# Editing a nanobody against a Bacteroidota lipocalin-like protein

Target, a lipocalin-like domain-containing protein from Bacteroidota: MTKNRIISFVILITGLFSCANNQAPKKQLIGKWTMTKVYDGEKDITNKMNPKNNRWIKFNRNGSFESDGDPHGYNDGNWELDPEKLILFLDSKLEGDDSEWKIAFDGNTTIWTGIGTPRQERFKLIHKKIE

Starting binder, a 119-residue nanobody (VHH): EVQLLESGGGLVQPGGSLRLSCAASGRKISEFALAWFRQAPGKERELVSEISAEGATNYADSVKGRFTISRDNSKNTLYLQMNSLKPEDTAVYYCNAFRFNHEGVSEYWGQGTLVTVSS

Computed backbone of the complex, before any changes:
Amino acid sequence: MTKNRIISFVILITGLFSCANNQAPKKQLIGKWTMTKVYDGEKDITNKMNPKNNRWIKFNRNGSFESDGDPHGYNDGNWELDPEKLILFLDSKLEGDDSEWKIAFDGNTTIWTGIGTPRQERFKLIHKKIE
Amino acid sequence: EVQLLESGGGLVQPGGSLRLSCAASGRKISEFALAWFRQAPGKERELVSEISAEGATNYADSVKGRFTISRDNSKNTLYLQMNSLKPEDTAVYYCNAFRFNHEGVSEYWGQGTLVTVSS
């Protein structure tokens, strides 16, 4: 039903200008983050998504990201943040791994809420900045 | 990408049975958790049943004991056996597939098949 994630990344020339004009949320996201909690609705599924407590994601100033850790292993690609809506787009090099998140900042913690469909909206990730 | 195509919907009297199928193409369903959702006229789409990649099942309270979800990975097909159908089961039924990816989930939907239970 909602299949516009990739189209949004490709078509948003106006978004690029908006990103250049508001750097504070983007600068806050740049760095390395560990995954501390994962929820499916009210259910804590952290043991499934981060069983060894070693998943991390790094956002680089040049627009690239990388992540690693068990169980899924290494991932990389490009990221983009809408600074007004706080919507994070992850454009993975791996087929089928693109994702889109509503981000909330709370100090060195970020809360990522899925967007798009009711199933995606059930997922909430919590990350803590370490670099 | 994965494409999902539902079939088996139709008109049935209360107390009757139907079997829905969801044929997948593009990728193997063994990679996915699978689910059936339904949407009745004027209502939000709701989860009916789900089955994990490992075979664990879950059912909405309204269908427990009447509906059975199953998967056949060799035929790349998800099934829903619906018994003891009630008028309240009238809805468009959607096949759903999802998997955890590195940063979240990947999710796919079929276009739906109509089930009408006439009183």

All structures and outcomes here were computed, and none was measured in an experiment. Residues are numbered sequentially along each chain, without an antibody numbering scheme.

The site combined strand, loop and helix residues of the target, and the binder engaged it mainly through CDR3. Binder F98, F100 and V105 gathered around target F123. Binder H102 lay among target loop residues H72, N75, L94 and D97, while binder E103 formed a salt bridge with target R55. Binder E50, N96 and E107 made polar contacts with target R119. Each mutant was compared with the parent sequence, meaning the best design at that point.

## H102→E

H102→E probably left the binder holding the target far less tightly. In the parent sequence, this CDR3 histidine rested against target H72, N75, L94 and D97, and it hydrogen-bonded with R55, D97 and the H72 backbone. The mutant could not be placed reliably on the target, so its contacts were unknown. A plausible cause was that glutamate removed the ring and brought a negative charge next to target D97.

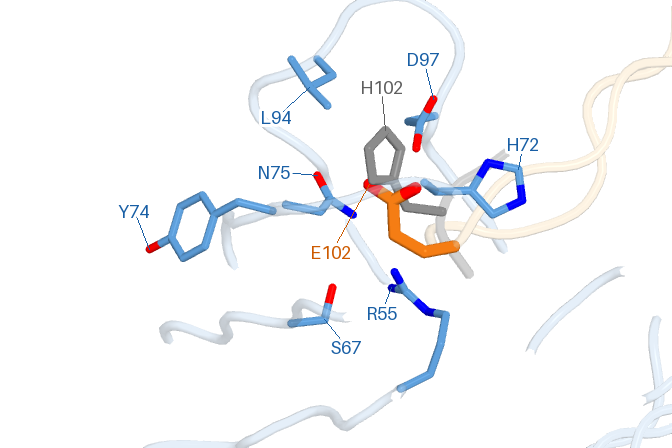
H102→E overlaid on the parent's pose, with the old side chain in gray, the new one in orange and target residues, including R55, H72 and D97, in blue. Here and below, any dashes link polar atoms that lie close in one sampled model; only those that persist from model to model count as bonds in the text.

## E103→V

For variant E103→V, predicted target affinity was lower than for the parent sequence. Besides its salt bridge to target R55, the CDR3 glutamate had hydrogen-bonded to S67 and N75 and touched L90. Again no trustworthy pose emerged. Valine's short hydrocarbon side chain can neither pair with arginine nor accept hydrogen bonds, which likely explained the loss.

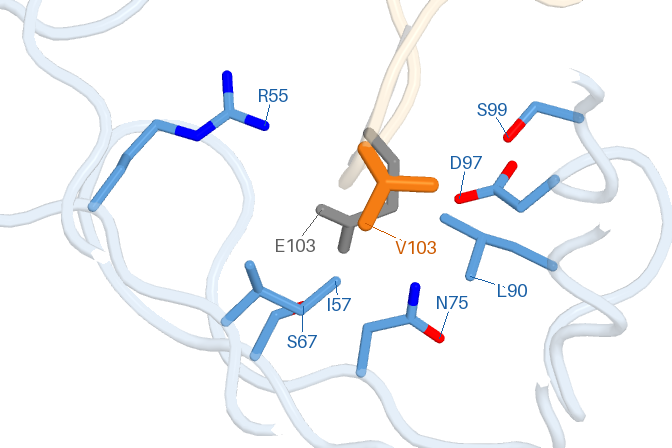
E103→V with target R55, S67, N75 and L90.

## H102→R

H102→R was expected to weaken the complex. Arginine stayed against target H72, N75 and L94, formed a salt bridge with D97 and hydrogen-bonded to the H72 and Y74 backbones. However, the hydrogen bonds from the binder's backbone to target R55 and D97 disappeared, and the new positive side chain lay against the positive R55. With both charges disfavored, this position seemed to suit a compact, largely neutral ring.

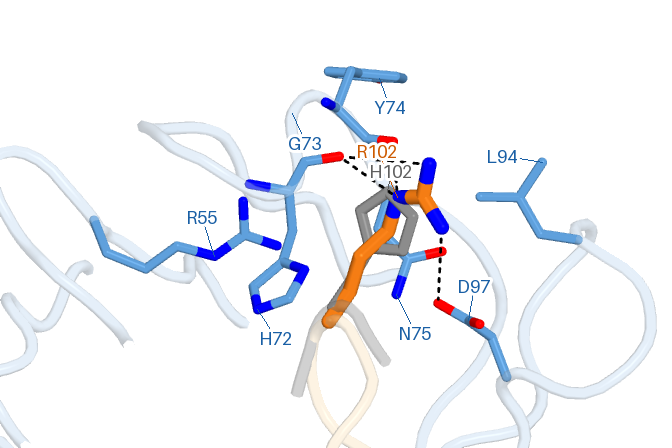
H102→R with target R55, H72, Y74 and D97.

## V105→F

The V105→F variant was a keeper, predicted to bind the target better. Valine at this CDR3 position had touched only target F123, whereas phenylalanine also reached W101, G114 and Q120. Nearby, binder F100 gained contact with target W101 and L125 while leaving I45, and binder F98 reached target Q120. The larger hydrophobic side chain apparently filled space along an aromatic patch, outweighing the loss of a few contacts elsewhere. This mutant became the parent sequence.

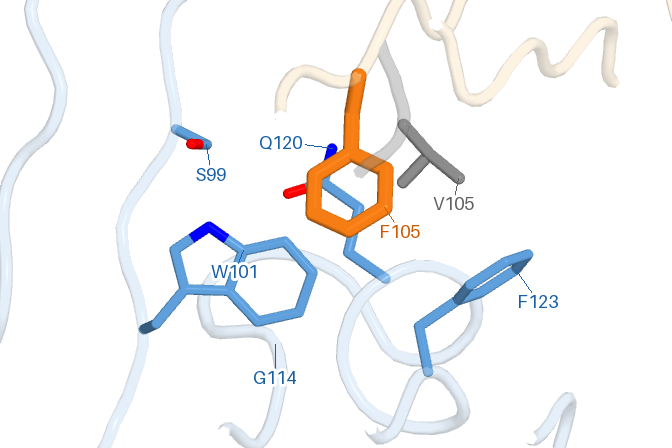
V105→F with target W101, G114, Q120 and F123.

## F105→P

F105→P, applied to this binder, yielded a looser predicted complex. Proline retained target F123 and made a backbone hydrogen bond to Q120, but lost W101 and G114. The pose shifted, and binder E50 lost its salt bridges to target R119 and R122. Proline was probably too small to cover the patch, and its rigid backbone may have redirected the loop. F105 stayed.

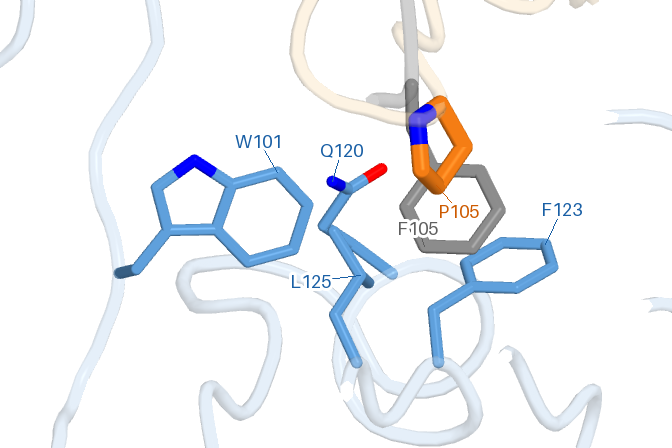
F105→P with target W101, Q120 and F123, the parent binder overlaid on the mutant's pose.

## G104→K

Under G104→K, the modelled interface became stronger. The CDR3 glycine had only grazed target D97, D98 and S99, while lysine lay along S92, G96 and D97. Hydrogen bonds from binder H102 and S106 to the target backbone were lost, as was an unfavorable approach between binder E1 and target E95. Lysine likely helped by adding contact surface and a positive charge beside an acidic loop, although no salt bridge appeared. K104 joined F105 in the parent sequence.

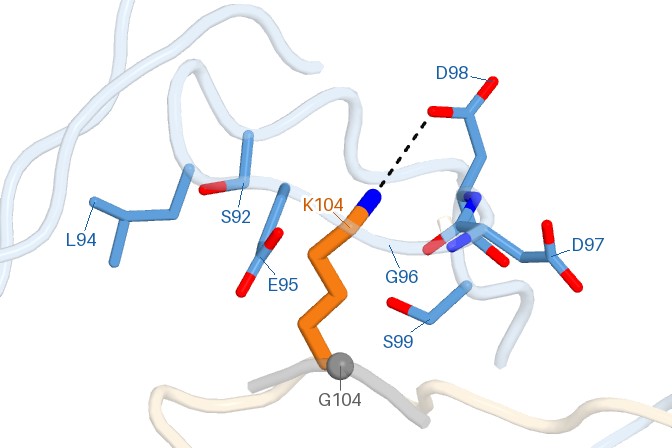
G104→K with target S92, G96, D97, D98 and S99.

## E103→H

E103→H probably made the binder grip the target less tightly. Histidine kept the backbone hydrogen bonds to target S99 and W101 and the contact with I57. It also reached target M35 and W112 and hydrogen-bonded to H127. What it gave up were the R55 salt bridge and the S67 hydrogen bond. Together with the valine result, this suggested that the carboxylate mattered more here than added nonpolar contact.

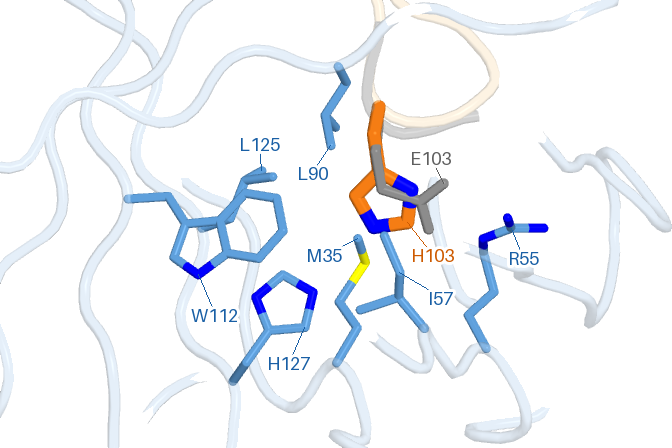
E103→H with target M35, R55, I57, W112 and H127.

## A35→W and N101→Q

With A35→W and N101→Q together, predicted affinity was far lower than for the parent sequence. In CDR1, alanine had scarcely reached target R119, and tryptophan pressed against it, while binder E50 and N96 lost their polar contacts to that arginine. In CDR3, glutamine still touched target H72 but lacked asparagine's hydrogen bond to it. Crowding by tryptophan was a plausible cause, but neither edit was tested alone.

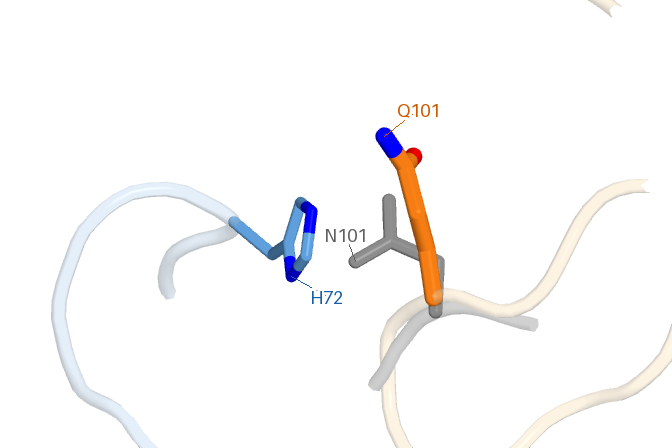
N101→Q with target H72.

## S106→V

S106→V was expected to leave the strength of the complex about unchanged. This CDR3 serine only brushed target D97, and valine made no lasting contact, so the side chain seemed to contribute little. Binder N101 lost its hydrogen bond to target H72 without evident cost. The parent sequence kept serine.

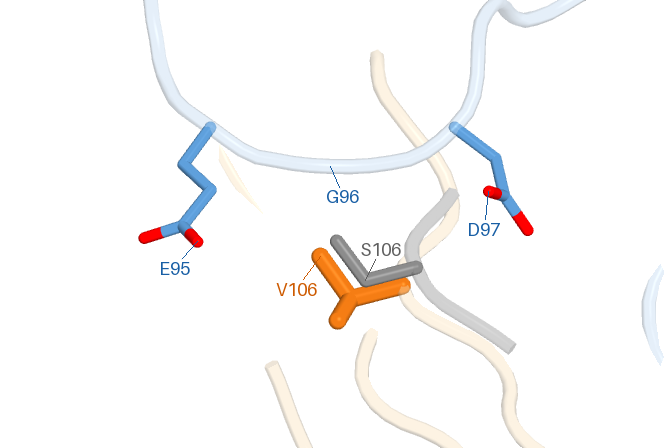
S106→V with target E95, G96 and D97.

## S106→P

The S106→P variant was dropped, as it was predicted to bind far worse. Proline made fuller contact with target D97 than serine had, but other contacts rearranged. Binder H102 lost target N75 and its hydrogen bond to the H72 backbone, picking up M49 instead, and binder E107 no longer lay against target T117. Since valine had been tolerated, proline's backbone constraint was the likely problem, distorting CDR3 well beyond the edited residue.

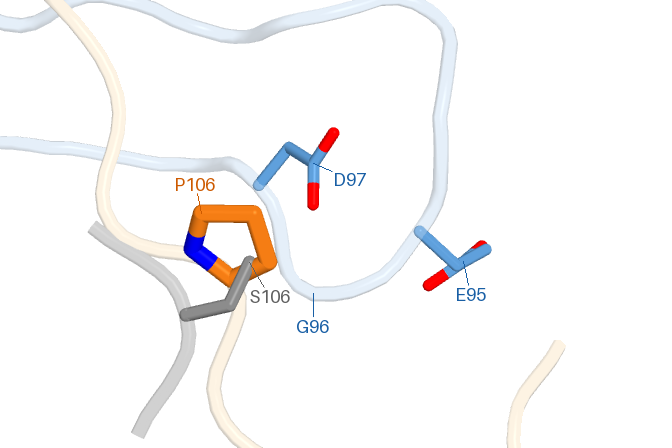
S106→P with target E95, G96 and D97.

## F100→Y and Y108→V

F100→Y and Y108→V, applied together in CDR3, yielded a binder predicted to be roughly equivalent to the parent sequence. Tyrosine kept phenylalanine's contacts with target M49, W101, F123 and L125 and added H72. Binder position 108 had no persistent target contact before or after. Preserving the aromatic ring at 100 appeared sufficient, though opposing effects of the two edits could not be excluded. Neither was carried forward.

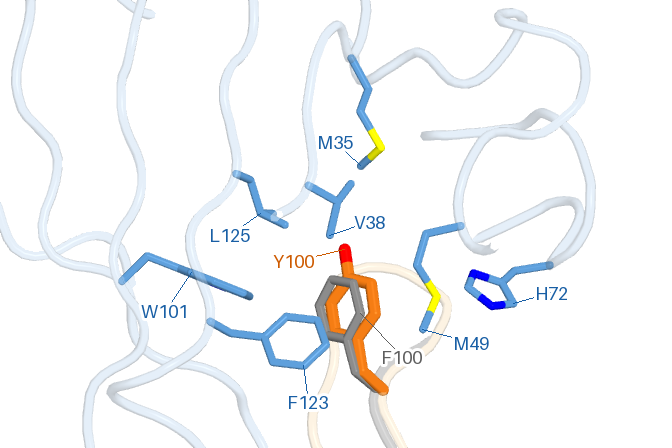
F100→Y with target M49, H72, W101, F123 and L125.

## A56→D and F105→L

Under A56→D and F105→L, the computed interface became stronger. In CDR2, alanine had made no regular contact, whereas aspartate formed a salt bridge with target K43, and neighboring binder E54 came against target K48. Leucine at 105 kept target W101, Q120 and F123, losing only G114.

Binder E50 and N96 lost their polar contacts to target R119, so those were evidently dispensable in this mutant. The new charge pair and a hydrophobic side chain that still covered the patch were both reasonable sources of the gain, and the credit could not be divided. Both edits entered the parent sequence.

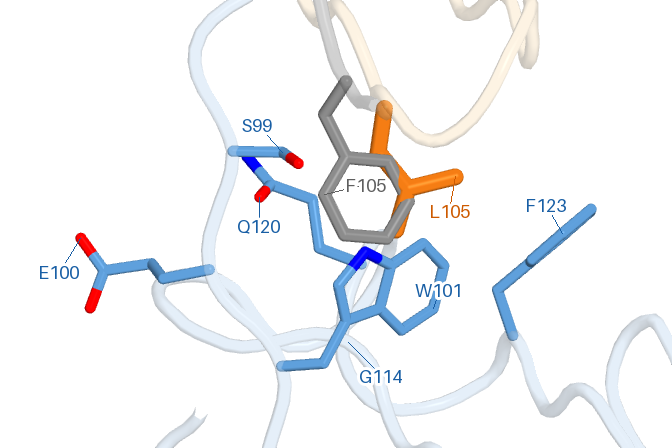
F105→L with target W101, G114, Q120 and F123.

## L105→Y

L105→Y probably left the binder attached far less tightly. Tyrosine touched target S99, W101 and Q120 and hydrogen-bonded to Q120 and the I115 backbone, but it lost F123, which every other residue tried here had reached. Binder E54 also left target K48, while the E50 and N96 contacts to target R119 returned. Phenylalanine had fitted in an earlier parent, so the hydroxyl may have drawn the ring away from its hydrophobic partner. The contacts alone did not explain so large a loss.

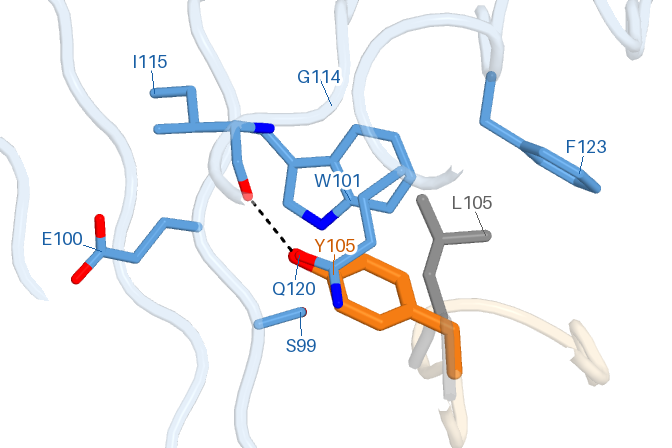
L105→Y with target W101, I115, Q120 and F123.

## F100→L and N101→R

For the variant combining F100→L and N101→R, predicted affinity was lower than for the parent sequence. Leucine retained target W101 and F123 and made a backbone hydrogen bond to H72, but no longer reached M35, M49 or L125. Arginine lay against target H72 in place of asparagine's hydrogen bond. Either the reduced hydrophobic coverage or that lost bond could have been responsible.

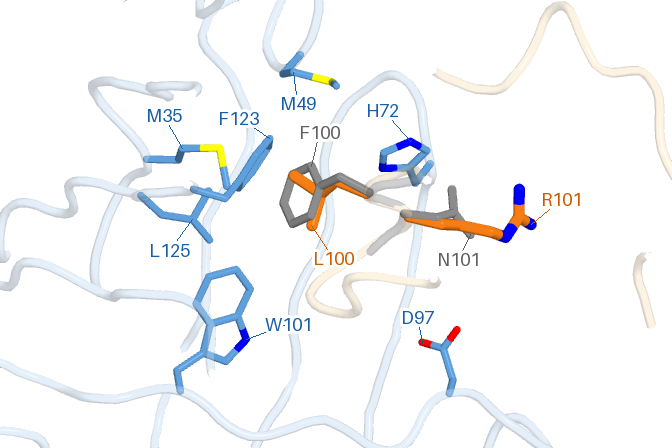
F100→L and N101→R with target M35, M49, H72, W101, F123 and L125.

## N101→R

N101→R alone was expected to leave the complex about as strong as before, and it was not kept. Arginine again traded the hydrogen bond to target H72 for simple contact, and binder R99 gained a salt bridge to target E95. This pointed to F100→L as the cause of the preceding loss, probably because leucine could not span the pocket as an aromatic ring did.

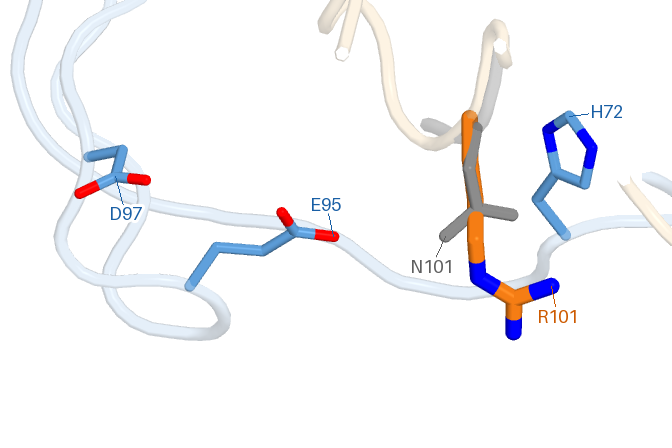
N101→R with target H72, E95 and D97.

## The resulting design

The best design overall carried A56→D, G104→K and V105→L. It was predicted to bind far better than the starting nanobody, with a confidently modelled interface.

Final sequence: EVQLLESGGGLVQPGGSLRLSCAASGRKISEFALAWFRQAPGKERELVSEISAEGDTNYADSVKGRFTISRDNSKNTLYLQMNSLKPEDTAVYYCNAFRFNHEKLSEYWGQGTLVTVSS

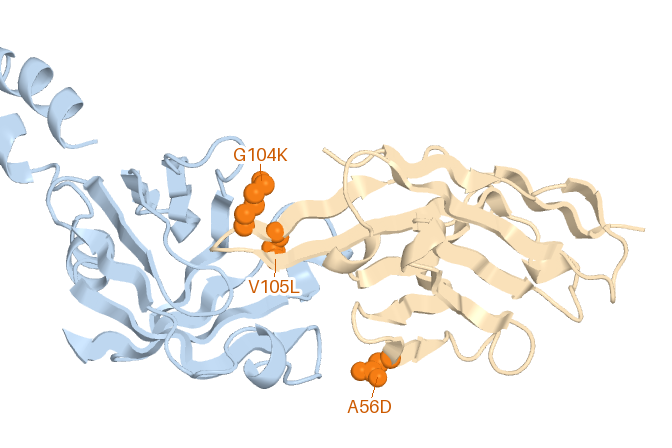
The whole final complex, with the target in pale blue, the binder in pale orange and the side chains that differ from the start as orange spheres.

## What the predictions favor for this target

The predictions favored an interface carried by binder positions 100 and 102 through 105 in CDR3. Position 100 called for an aromatic ring among target M49, W101, F123 and L125. Position 102 preferred histidine beside target H72 and N75, and 103 preferred glutamate facing target R55 and S67. Lysine at 104 suited the target's acidic loop around D97. Position 105 favored a sizeable nonpolar side chain, leucine or phenylalanine, against target W101, Q120 and F123. In CDR2, acidic residues at 54 and 56 complemented target K48 and K43, though their contribution was never isolated.

Binder positions 101, 106 and 108 tolerated some change without predicted gain. The edits to avoid were glutamate or arginine at 102, loss of the carboxylate at 103, leucine at 100, tyrosine at 105 and proline at 105 or 106. Tryptophan at 35 combined with glutamine at 101 was also strongly disfavored.